# A nanobody against a halobacterial DUF7344 protein

The target, a DUF7344 domain-containing protein from Halobacteria (possibly one domain of it): MTGRLDTGDVNQLFDLLRNPRRRYVLYYLTNHADPVEFDTLASELAAWEANDTGMTATDETVESIRTTLHHIHLPKLADTGVVTVDSESETVELCEIDGLDTFLTDTAEIEWNNQIAADD

The starting nanobody: EVQLVESGGGLVQAGGSLRLFCAASGFTFSSYPMAWLRQAPGKRREWVALIFSDGSTLYADSVKDRFTISRDNAKNTVSLQMNSLKPEDTAIYFCARPGMFSPPLWGQGTQVTVSS

Predicted structure:
């Protein structure tokens, strides 16, 4: 899963960034110096998604979203080399790549500007 | 009804400090990240800071180490402490509730003016 640090594949980059869940995993990790437990990160994002989409925020709904983060999105992020996943401790952290913090900050700015710009 | 109401703006001299507040109502505040953005005259709106519900933060480079975003989930409030203010920080500051799949919600904004 890990060991691919080549960011030259445009198609892989587009796939990584097209899903909001993966973008927000990266934004969450940006200011964490230490590895973050899957459960903590997943619970934060799953609670947000459930409320934002009008789903009933039951334990079962949140757990379904958490399962998708664990089995689909975290592996995709790890495959690109932008995060490191430790299956034994069940943690994830952002890789130390020059310019990644600035890139994610700029990406967040673009995302929020685009989401807000419609009918002000 | 979902509402975000900003307050605390005003006129301050360069080098000074100001604290903004945002009161949120009508939604499950503790389940959402919250953000501050700003818009200077004639400029595009720019992101300033974001805070996740657990207190994790992210800052724009232009304000890092000068501004501090914080939240109080018991009172449904978000704050922005702004230190070492510069004239380029002059803007209308907006509290926002980001959406993962839905459009974000905005407050009406509060004016901050930093005189040289």
């Amino acid at each position: 899963m890990t060991g691919r640090l080549d960011t030259g594949d445009v198609n892989q980059l587009f796939d990584l960034l097209r899903n909001p869940r993966r973008r927000y995993v990266l934004y969450y990790l940006t200011n964490h110096a230490d590895p973050v437990e899957f459960d903590t990160l997943a619970s934060e994002l799953a609670a947000w998604e459930a409320n934002d989409t009008g789903m009933t925020a039951t334990d079962e709904t949140v757990e379904s979203i958490r399962t998708t983060l664990h089995h689909i999105h975290l592996p995709k992020l790890a495959d690109t080399g932008v995060v490191t996943v430790d299956s034994e401790s069940e943690t994830v952290e952002l890789c130390e790549i020059d310019g990644l913090d600035t890139f994610l900050t700029d990406t967040a700015e673009i995302e929020w500007n685009n989401q807000i710009a419609a009918d002000d | 009804e979902v509402q975000l109401v900003e307050s605390g703006g005003g006129l301050v001299q360069a080098g000074g400090s100001l604290r903004l507040f945002c009161a949120a109502s009508g939604f499950t505040f503790s389940s959402y990240p919250m953000a501050w953005l700003r818009q200077a005259p004639g400029k595009r709106r720019e992101w300033v800071a974001l805070i996740f519900s657990d207190g994790s933060t992210l800052y724009a480079d232009s304000v890092k180490d000068r501004f501090t975003i914080s939240r109080d989930n018991a009172k449904n409030t978000v704050s922005l402490q702004m230190n070492s203010l510069k004239p380029e920080d002059t803007a209308i500051y907006f509290c926002a509730r980001p959406g993962m799949f839905s459009p974000p919600l905005w407050g009406q904004g509060t004016q901050v003016t930093v005189s040289s």

The site is mostly helical. The binder's CDR1 and CDR3 loops meet target Trp48, Asn51 and Asp52, while CDR2 covers target Tyr27, Tyr28 and Glu44. The binder's framework rests on target Trp112 and Ile116. Numbering is sequential along each chain, not an antibody scheme. Every structure and verdict on binding here is a prediction from a modelled interface, not a measurement.

## The loops at target Glu44 and Asp52

Problem: What do Ser56→Thr in CDR2 and Ser102→Arg in CDR3 do to the starting design, the current lead?

Solution: Predicted affinity falls. Thr56 keeps serine's hydrogen bond to target His32. Arg102, despite its complementary charge, only rests against target Asp52, where serine made backbone and side-chain hydrogen bonds. Losing these may be the cost.

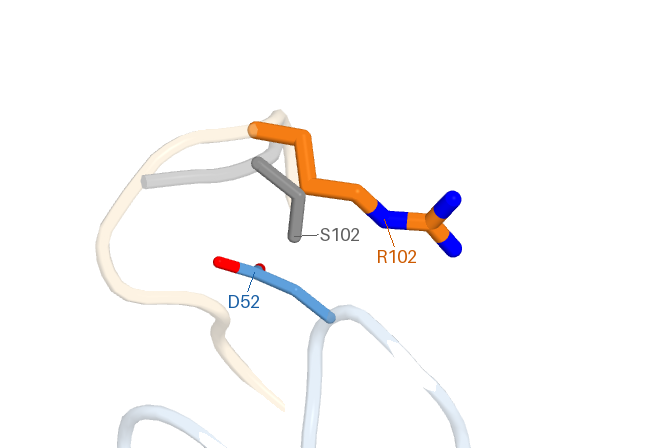
Ser102→Arg beside target Asp52, with the old side chain gray, the new orange and the target blue. Throughout, dashed lines are the polar contacts of just the one model drawn; only those that persist from model to model count as bonds in the text.

Problem: How does the binder fare with Ser31→Tyr in CDR1, Asp54→His in CDR2 and Pro104→Leu in CDR3?

Solution: It scores below the current lead. His54 replaces a like-charge approach to target Glu44 with a hydrogen bond, but gives up the bond to target Tyr28. Tyr31 loses serine's bond to target Asn51, and Leu104 trades target Gln115 for Asp119. No single change can be blamed.

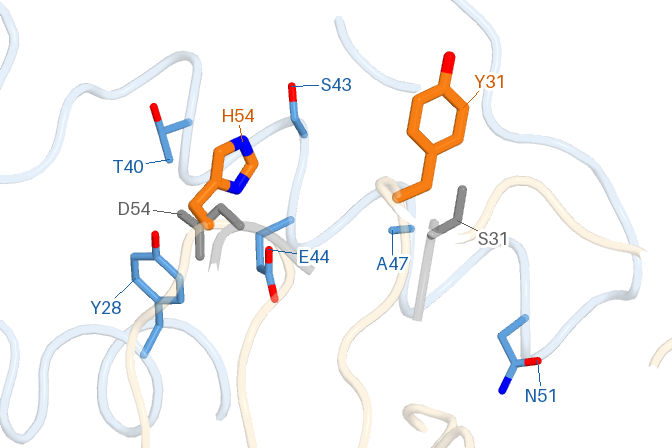
Asp54→His and Ser31→Tyr near target Tyr28, Glu44 and Asn51.

Problem: What follows from Tyr32→Arg in CDR1 together with Asp54→Leu?

Solution: The variant is less likely to bind, by the model. Arg32 keeps tyrosine's neighbours and adds a salt bridge to target Asp52, while Leu54 leaves target Tyr28 to lie against Glu44. A greasy side chain beside that acid may cost more than the bridge returns.

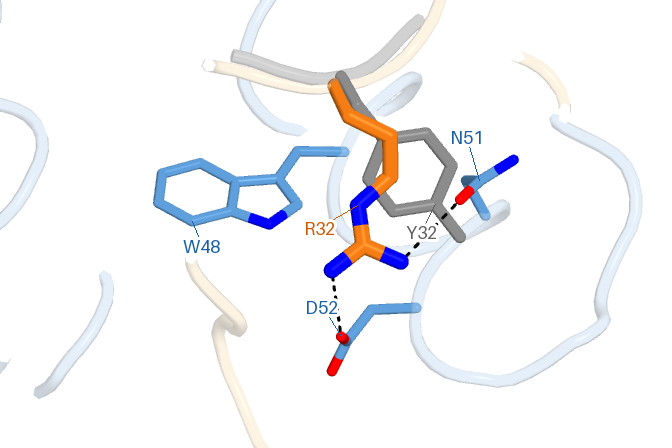
Tyr32→Arg with target Trp48, Asn51 and Asp52.

## The centre, at target Trp48 and Trp112

Problem: What if Pro33→Gly in CDR1 joins Pro98→Val and Pro104→Glu in CDR3?

Solution: Predicted affinity drops sharply, and no reliable pose emerges. The prolines lay against target Trp48, Trp112 and Ile116, respectively. Proline also restrains the backbone, so these changes may sacrifice both packing and loop shape.

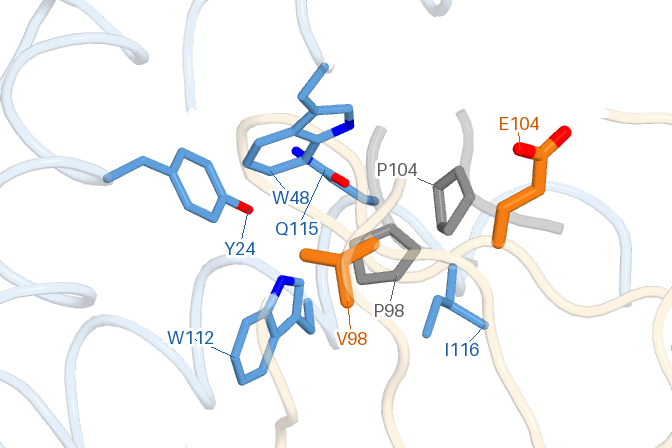
Pro98→Val and Pro104→Glu, overlaid on the earlier pose near target Trp48, Trp112 and Ile116.

Problem: Where do Pro33→Arg, Leu50→Gly in CDR2 and Gly99→Ser in CDR3 leave the design?

Solution: It scores far below the current lead and cannot be placed with confidence. Gly99 only grazed the target, but Pro33 and Leu50 covered target Trp48 and Trp112. A charge at one and no side chain at the other probably suit these rings poorly.

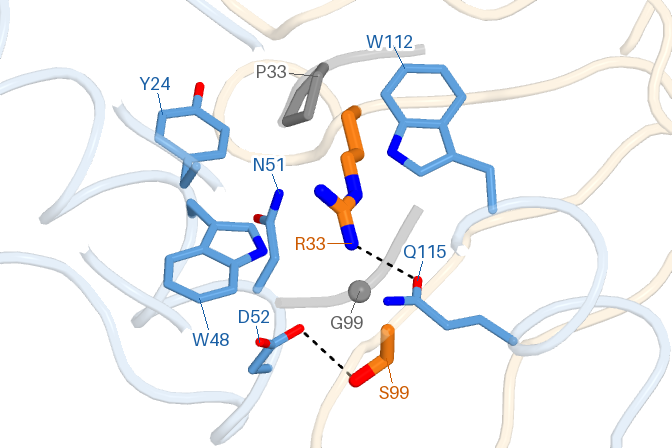
Pro33→Arg and Gly99→Ser near target Trp48, Asp52 and Gln115.

## CDR1 and target Asn51

Problem: What is the effect of Ser31→Arg, Tyr32→Gln and Pro98→Asp?

Solution: Predicted affinity is lower. Gln32 hydrogen-bonds to target Asn51, but Arg31 loses serine's bond to it. Asp98 gives up proline's backbone bond to target Trp48 and scarcely reaches Trp112, an unlikely partner for a carboxylate.

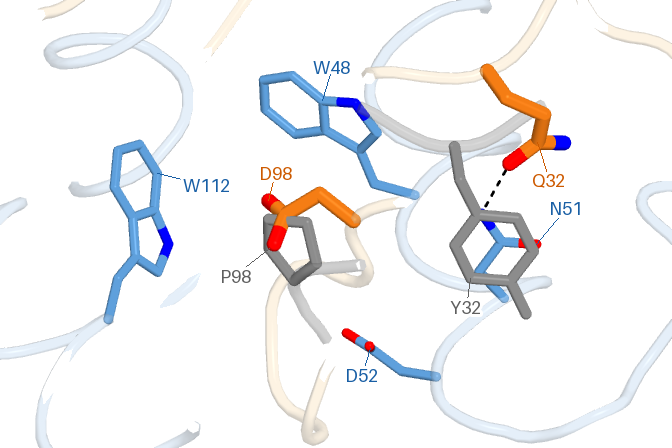
Tyr32→Gln and Pro98→Asp with target Trp48, Asn51 and Trp112.

Problem: What does Tyr32→Gln do alone?

Solution: Predicted affinity rises, and this becomes the current lead. Tyrosine lay against target Trp48, Asn51 and Asp52, whereas glutamine simply hydrogen-bonds to Asn51. Binder Leu50 and Phe52 now reach target Trp48, so removing the ring may let the centre settle. The previous step's loss therefore points to Arg31, Asp98 or both.

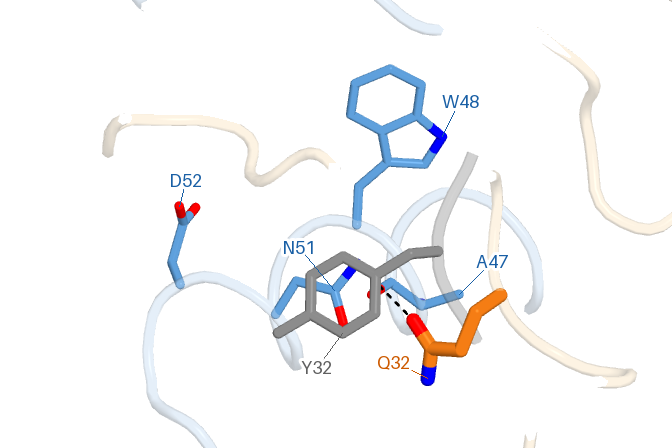
Tyr32→Gln beside target Trp48, Asn51 and Asp52.

## CDR2 and the neighbouring loops

Problem: How do Leu50→Tyr and Ser102→Lys compare with the current lead?

Solution: The variant is much less likely to bind, by the model, and its placement is uncertain. Leu50 touched target Trp48 and Trp112, and Ser102 bonded to target Asp52. Burying a hydroxyl or disturbing those bonds could each be responsible.

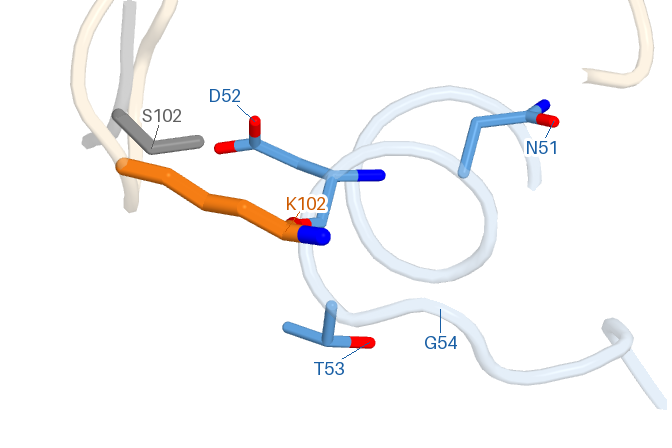
Ser102→Lys near target Asn51, Asp52 and Thr53.

Problem: What comes of Pro33→Leu and Leu50→Val with Arg97→Ile in CDR3?

Solution: Predicted affinity falls steeply. Leu33 stays on target Trp48 and gains a backbone bond to Asn51, but the shorter Val50 no longer reaches Trp48. Ile97 cannot make arginine's hydrogen bond to target Asn51, and binder Gln32 loses its own. The centre seems to loosen.

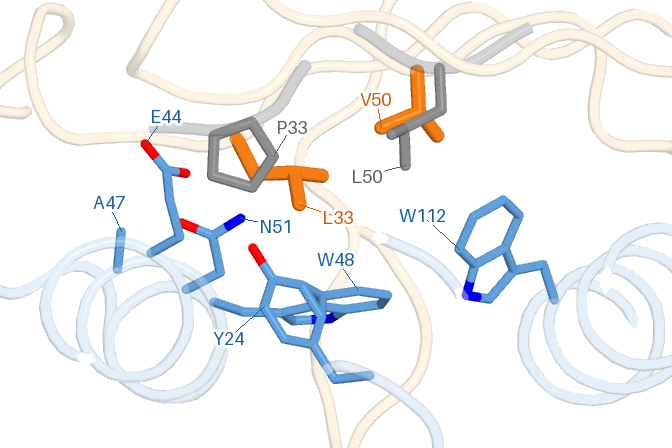
Pro33→Leu and Leu50→Val with target Trp48, Asn51 and Trp112.

Problem: What happens with Asp54→Ser and Thr57→Ser, both in CDR2?

Solution: The pair scores above the current lead and is carried forward. Ser54 keeps the hydrogen bond to target Tyr28 but not His32, and Ser57 loses the backbone bond to target Asn31. Binder Phe52 and Leu58 gain packing on target Tyr27 and Thr30, respectively, which may compensate.

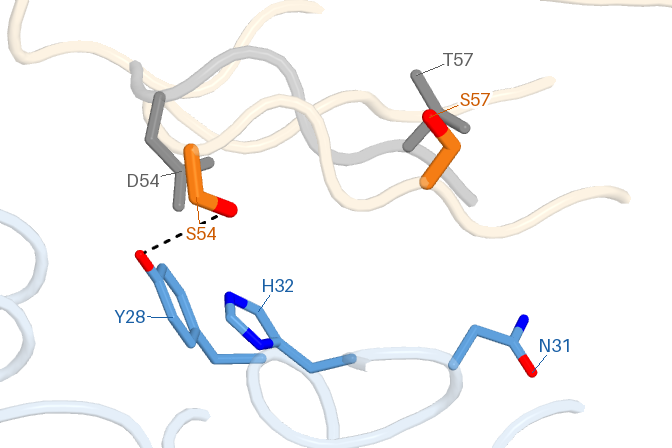
Asp54→Ser and Thr57→Ser beside target Tyr28, Asn31 and His32.

Problem: How does the interface respond to Pro33→Phe, Leu50→Phe and Arg97→His?

Solution: Predicted affinity is far lower, with no dependable pose. The original residues touched target Trp48, Trp112 and Asn51, respectively. The new rings may crowd the centre together, but their effects cannot be separated.

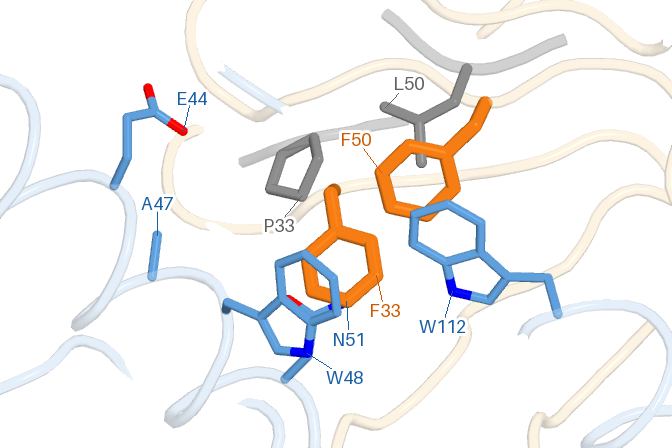
Pro33→Phe and Leu50→Phe near target Trp48, Asn51 and Trp112.

## Target Tyr28 and Ile116, on either side

Problem: What does Pro104→Ile do by itself?

Solution: It scores below the current lead. Isoleucine keeps proline's contact with target Ile116, adds Gln115 and forms a backbone bond to Asp119. Elsewhere, binder Arg97 loses its bond to target Asn51, and binder Met100 leaves target Pro20. Proline's value may lie in shaping CDR3.

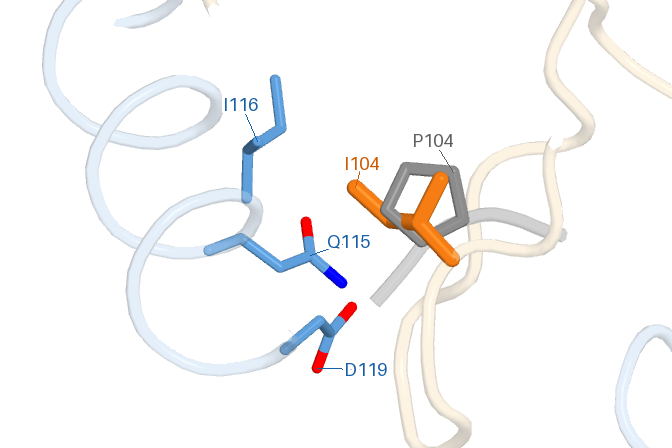
Pro104→Ile with target Gln115, Ile116 and Asp119.

Problem: What results from Ser31→Asp with Phe52→Ser and Ser57→Gly in CDR2?

Solution: The design is far less likely to bind, by the model, and it docks differently. Ser31 and Ser57 made only glancing contact, but Phe52 sat among target Tyr27, Tyr28, Glu44 and Trp48. Ser52 instead meets target Phe103 and Asp106, suggesting that the ring anchored the pose.

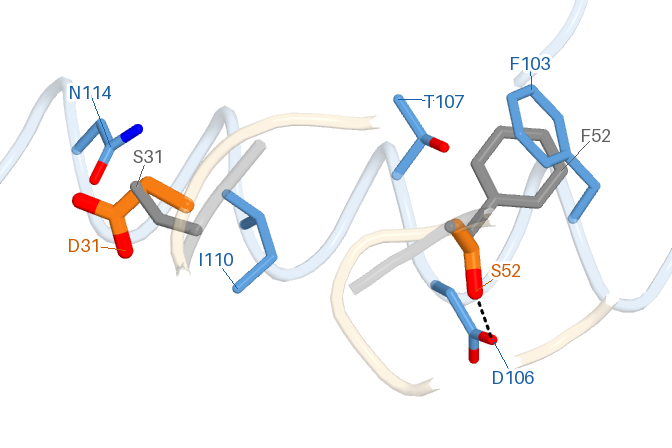
Phe52→Ser and Ser31→Asp near target Phe103, Asp106 and Ile110, with the earlier binder overlaid on the variant's pose.

## CDR3 and its neighbours along target Trp48 to Asp52

Problem: How do Pro33→Ser and Arg97→His fare together?

Solution: Predicted affinity falls. Ser33 still touches target Trp48 and His97 still bonds to target Asn51, so the local contacts explain little. Binder Phe52 and Ser53 lose their hold on target Glu44, hinting at a shift in CDR2.

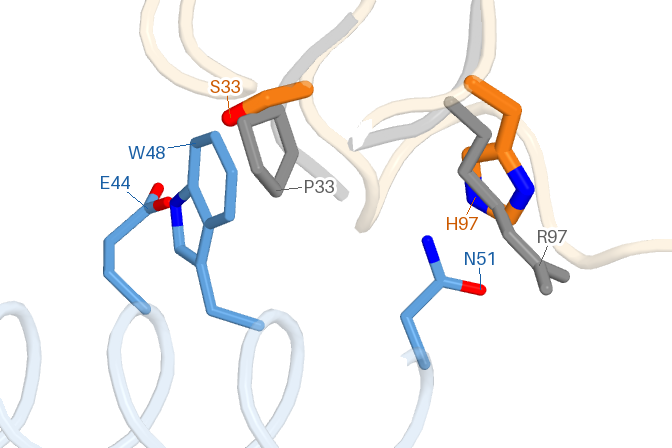
Pro33→Ser and Arg97→His with target Glu44, Trp48 and Asn51.

Problem: What about Pro33→Lys with Ser102→Thr?

Solution: The pair scores far below the current lead, and the model finds no trustworthy pose. Threonine retains a hydroxyl that could bond to target Asp52 as serine did. Replacing the proline on target Trp48 with a long, charged chain is the likelier cause, though neither change is isolated.

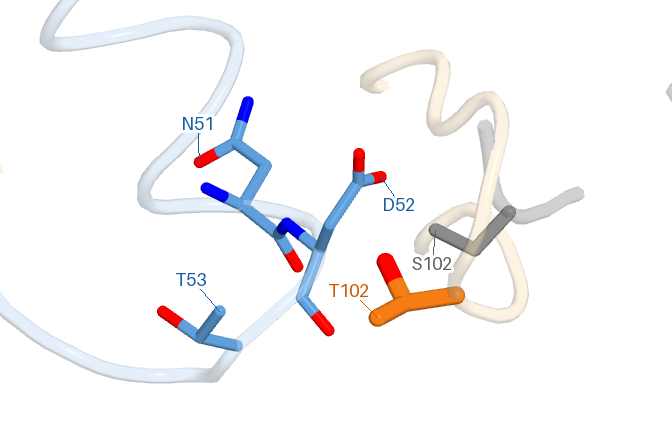
Ser102→Thr, overlaid on the earlier pose beside target Asn51, Asp52 and Thr53.

Problem: What do Leu50→Phe, Ser54→Asp and Pro98→Leu do in combination?

Solution: Predicted affinity is higher, making this the current lead. Phe50 keeps target Trp112 and adds Tyr24, while Leu98 gains packing on Trp112 and a backbone bond to Trp48. The restored Asp54 bonds to target His32 as well as Tyr28, despite the like charge of Glu44. Fuller hydrophobic packing may explain the gain, and Phe50 evidently can be accommodated in this setting.

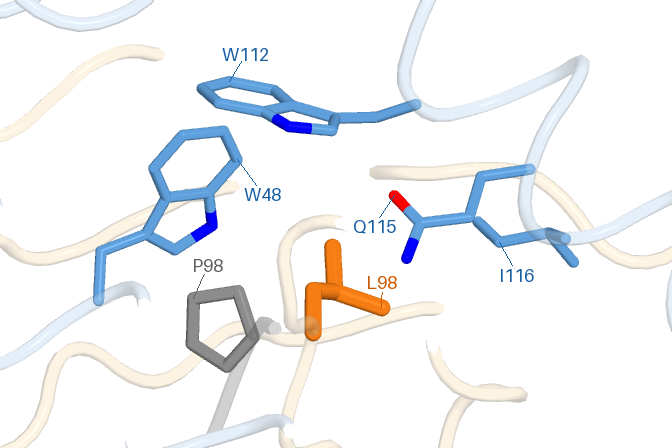
Pro98→Leu among target Trp48, Trp112, Gln115 and Ile116.

Problem: What is the result of Phe50→Met, Arg97→Asn and Gly99→Tyr?

Solution: The variant is less likely to bind, by the model. Met50 keeps target Trp112 but loses Tyr24, and Asn97 loses steady contact with target Asn51. Tyr99 lies against target Asn51 and Asp52, forfeiting glycine's backbone bond to Gln115. Any of these losses could matter.

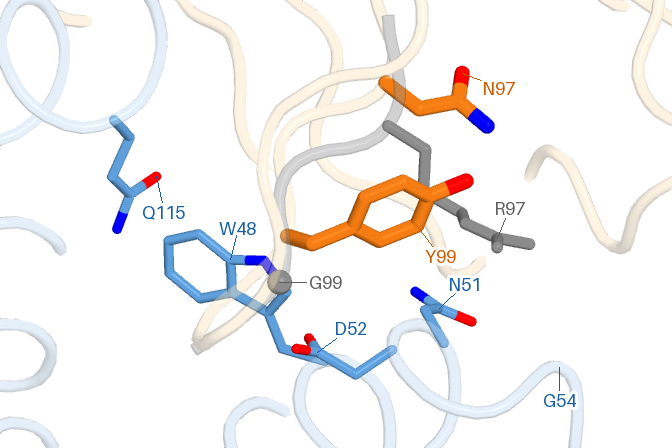
Gly99→Tyr and Arg97→Asn near target Asn51, Asp52 and Gln115.

## What this target wants

The best design carries Tyr32→Gln, Leu50→Phe, Thr57→Ser and Pro98→Leu, with Asp54 as it began. Its predicted affinity is far higher than the start's, and its interface is modelled confidently.

Its sequence: EVQLVESGGGLVQAGGSLRLFCAASGFTFSSQPMAWLRQAPGKRREWVAFIFSDGSSLYADSVKDRFTISRDNAKNTVSLQMNSLKPEDTAIYFCARLGMFSPPLWGQGTQVTVSS

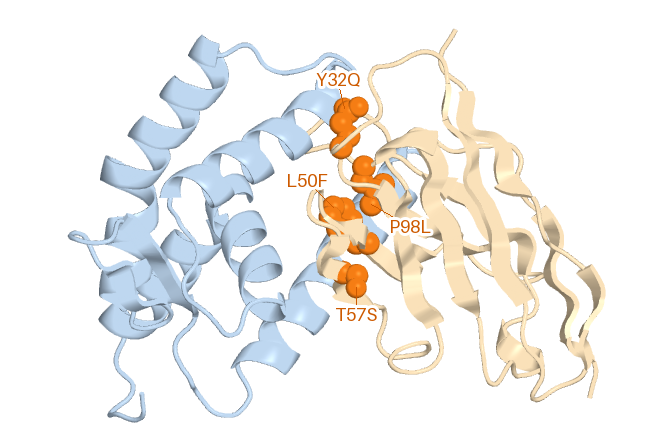
The final complex, target pale blue and binder pale orange, with side chains that differ from the start as orange spheres.

The predictions favor a hydrophobic centre. Binder Phe50 and Phe52 cover the target's tyrosines, Pro33 and Met100 lie on target Trp48, and binder Trp47, Phe50, Leu58 and Leu98 gather around target Trp112. Binder Leu37, Arg45 and Trp106 cover target Ile116.

Around that centre, they favor compact polar side chains: binder Gln32 for target Asn51, Ser102 for target Asp52, and aspartate or serine at binder position 54 for target Tyr28. They also favor keeping Arg97, Gly99 and Pro104 in CDR3.

The changes to avoid are replacing binder Pro33, shrinking positions 50 or 52, and adding charge at the centre. New positive charges near target Asp52 brought no predicted gain either. Most of these lessons rest on combined changes; only the preferences for Gln32 over tyrosine and Pro104 over isoleucine come from single ones.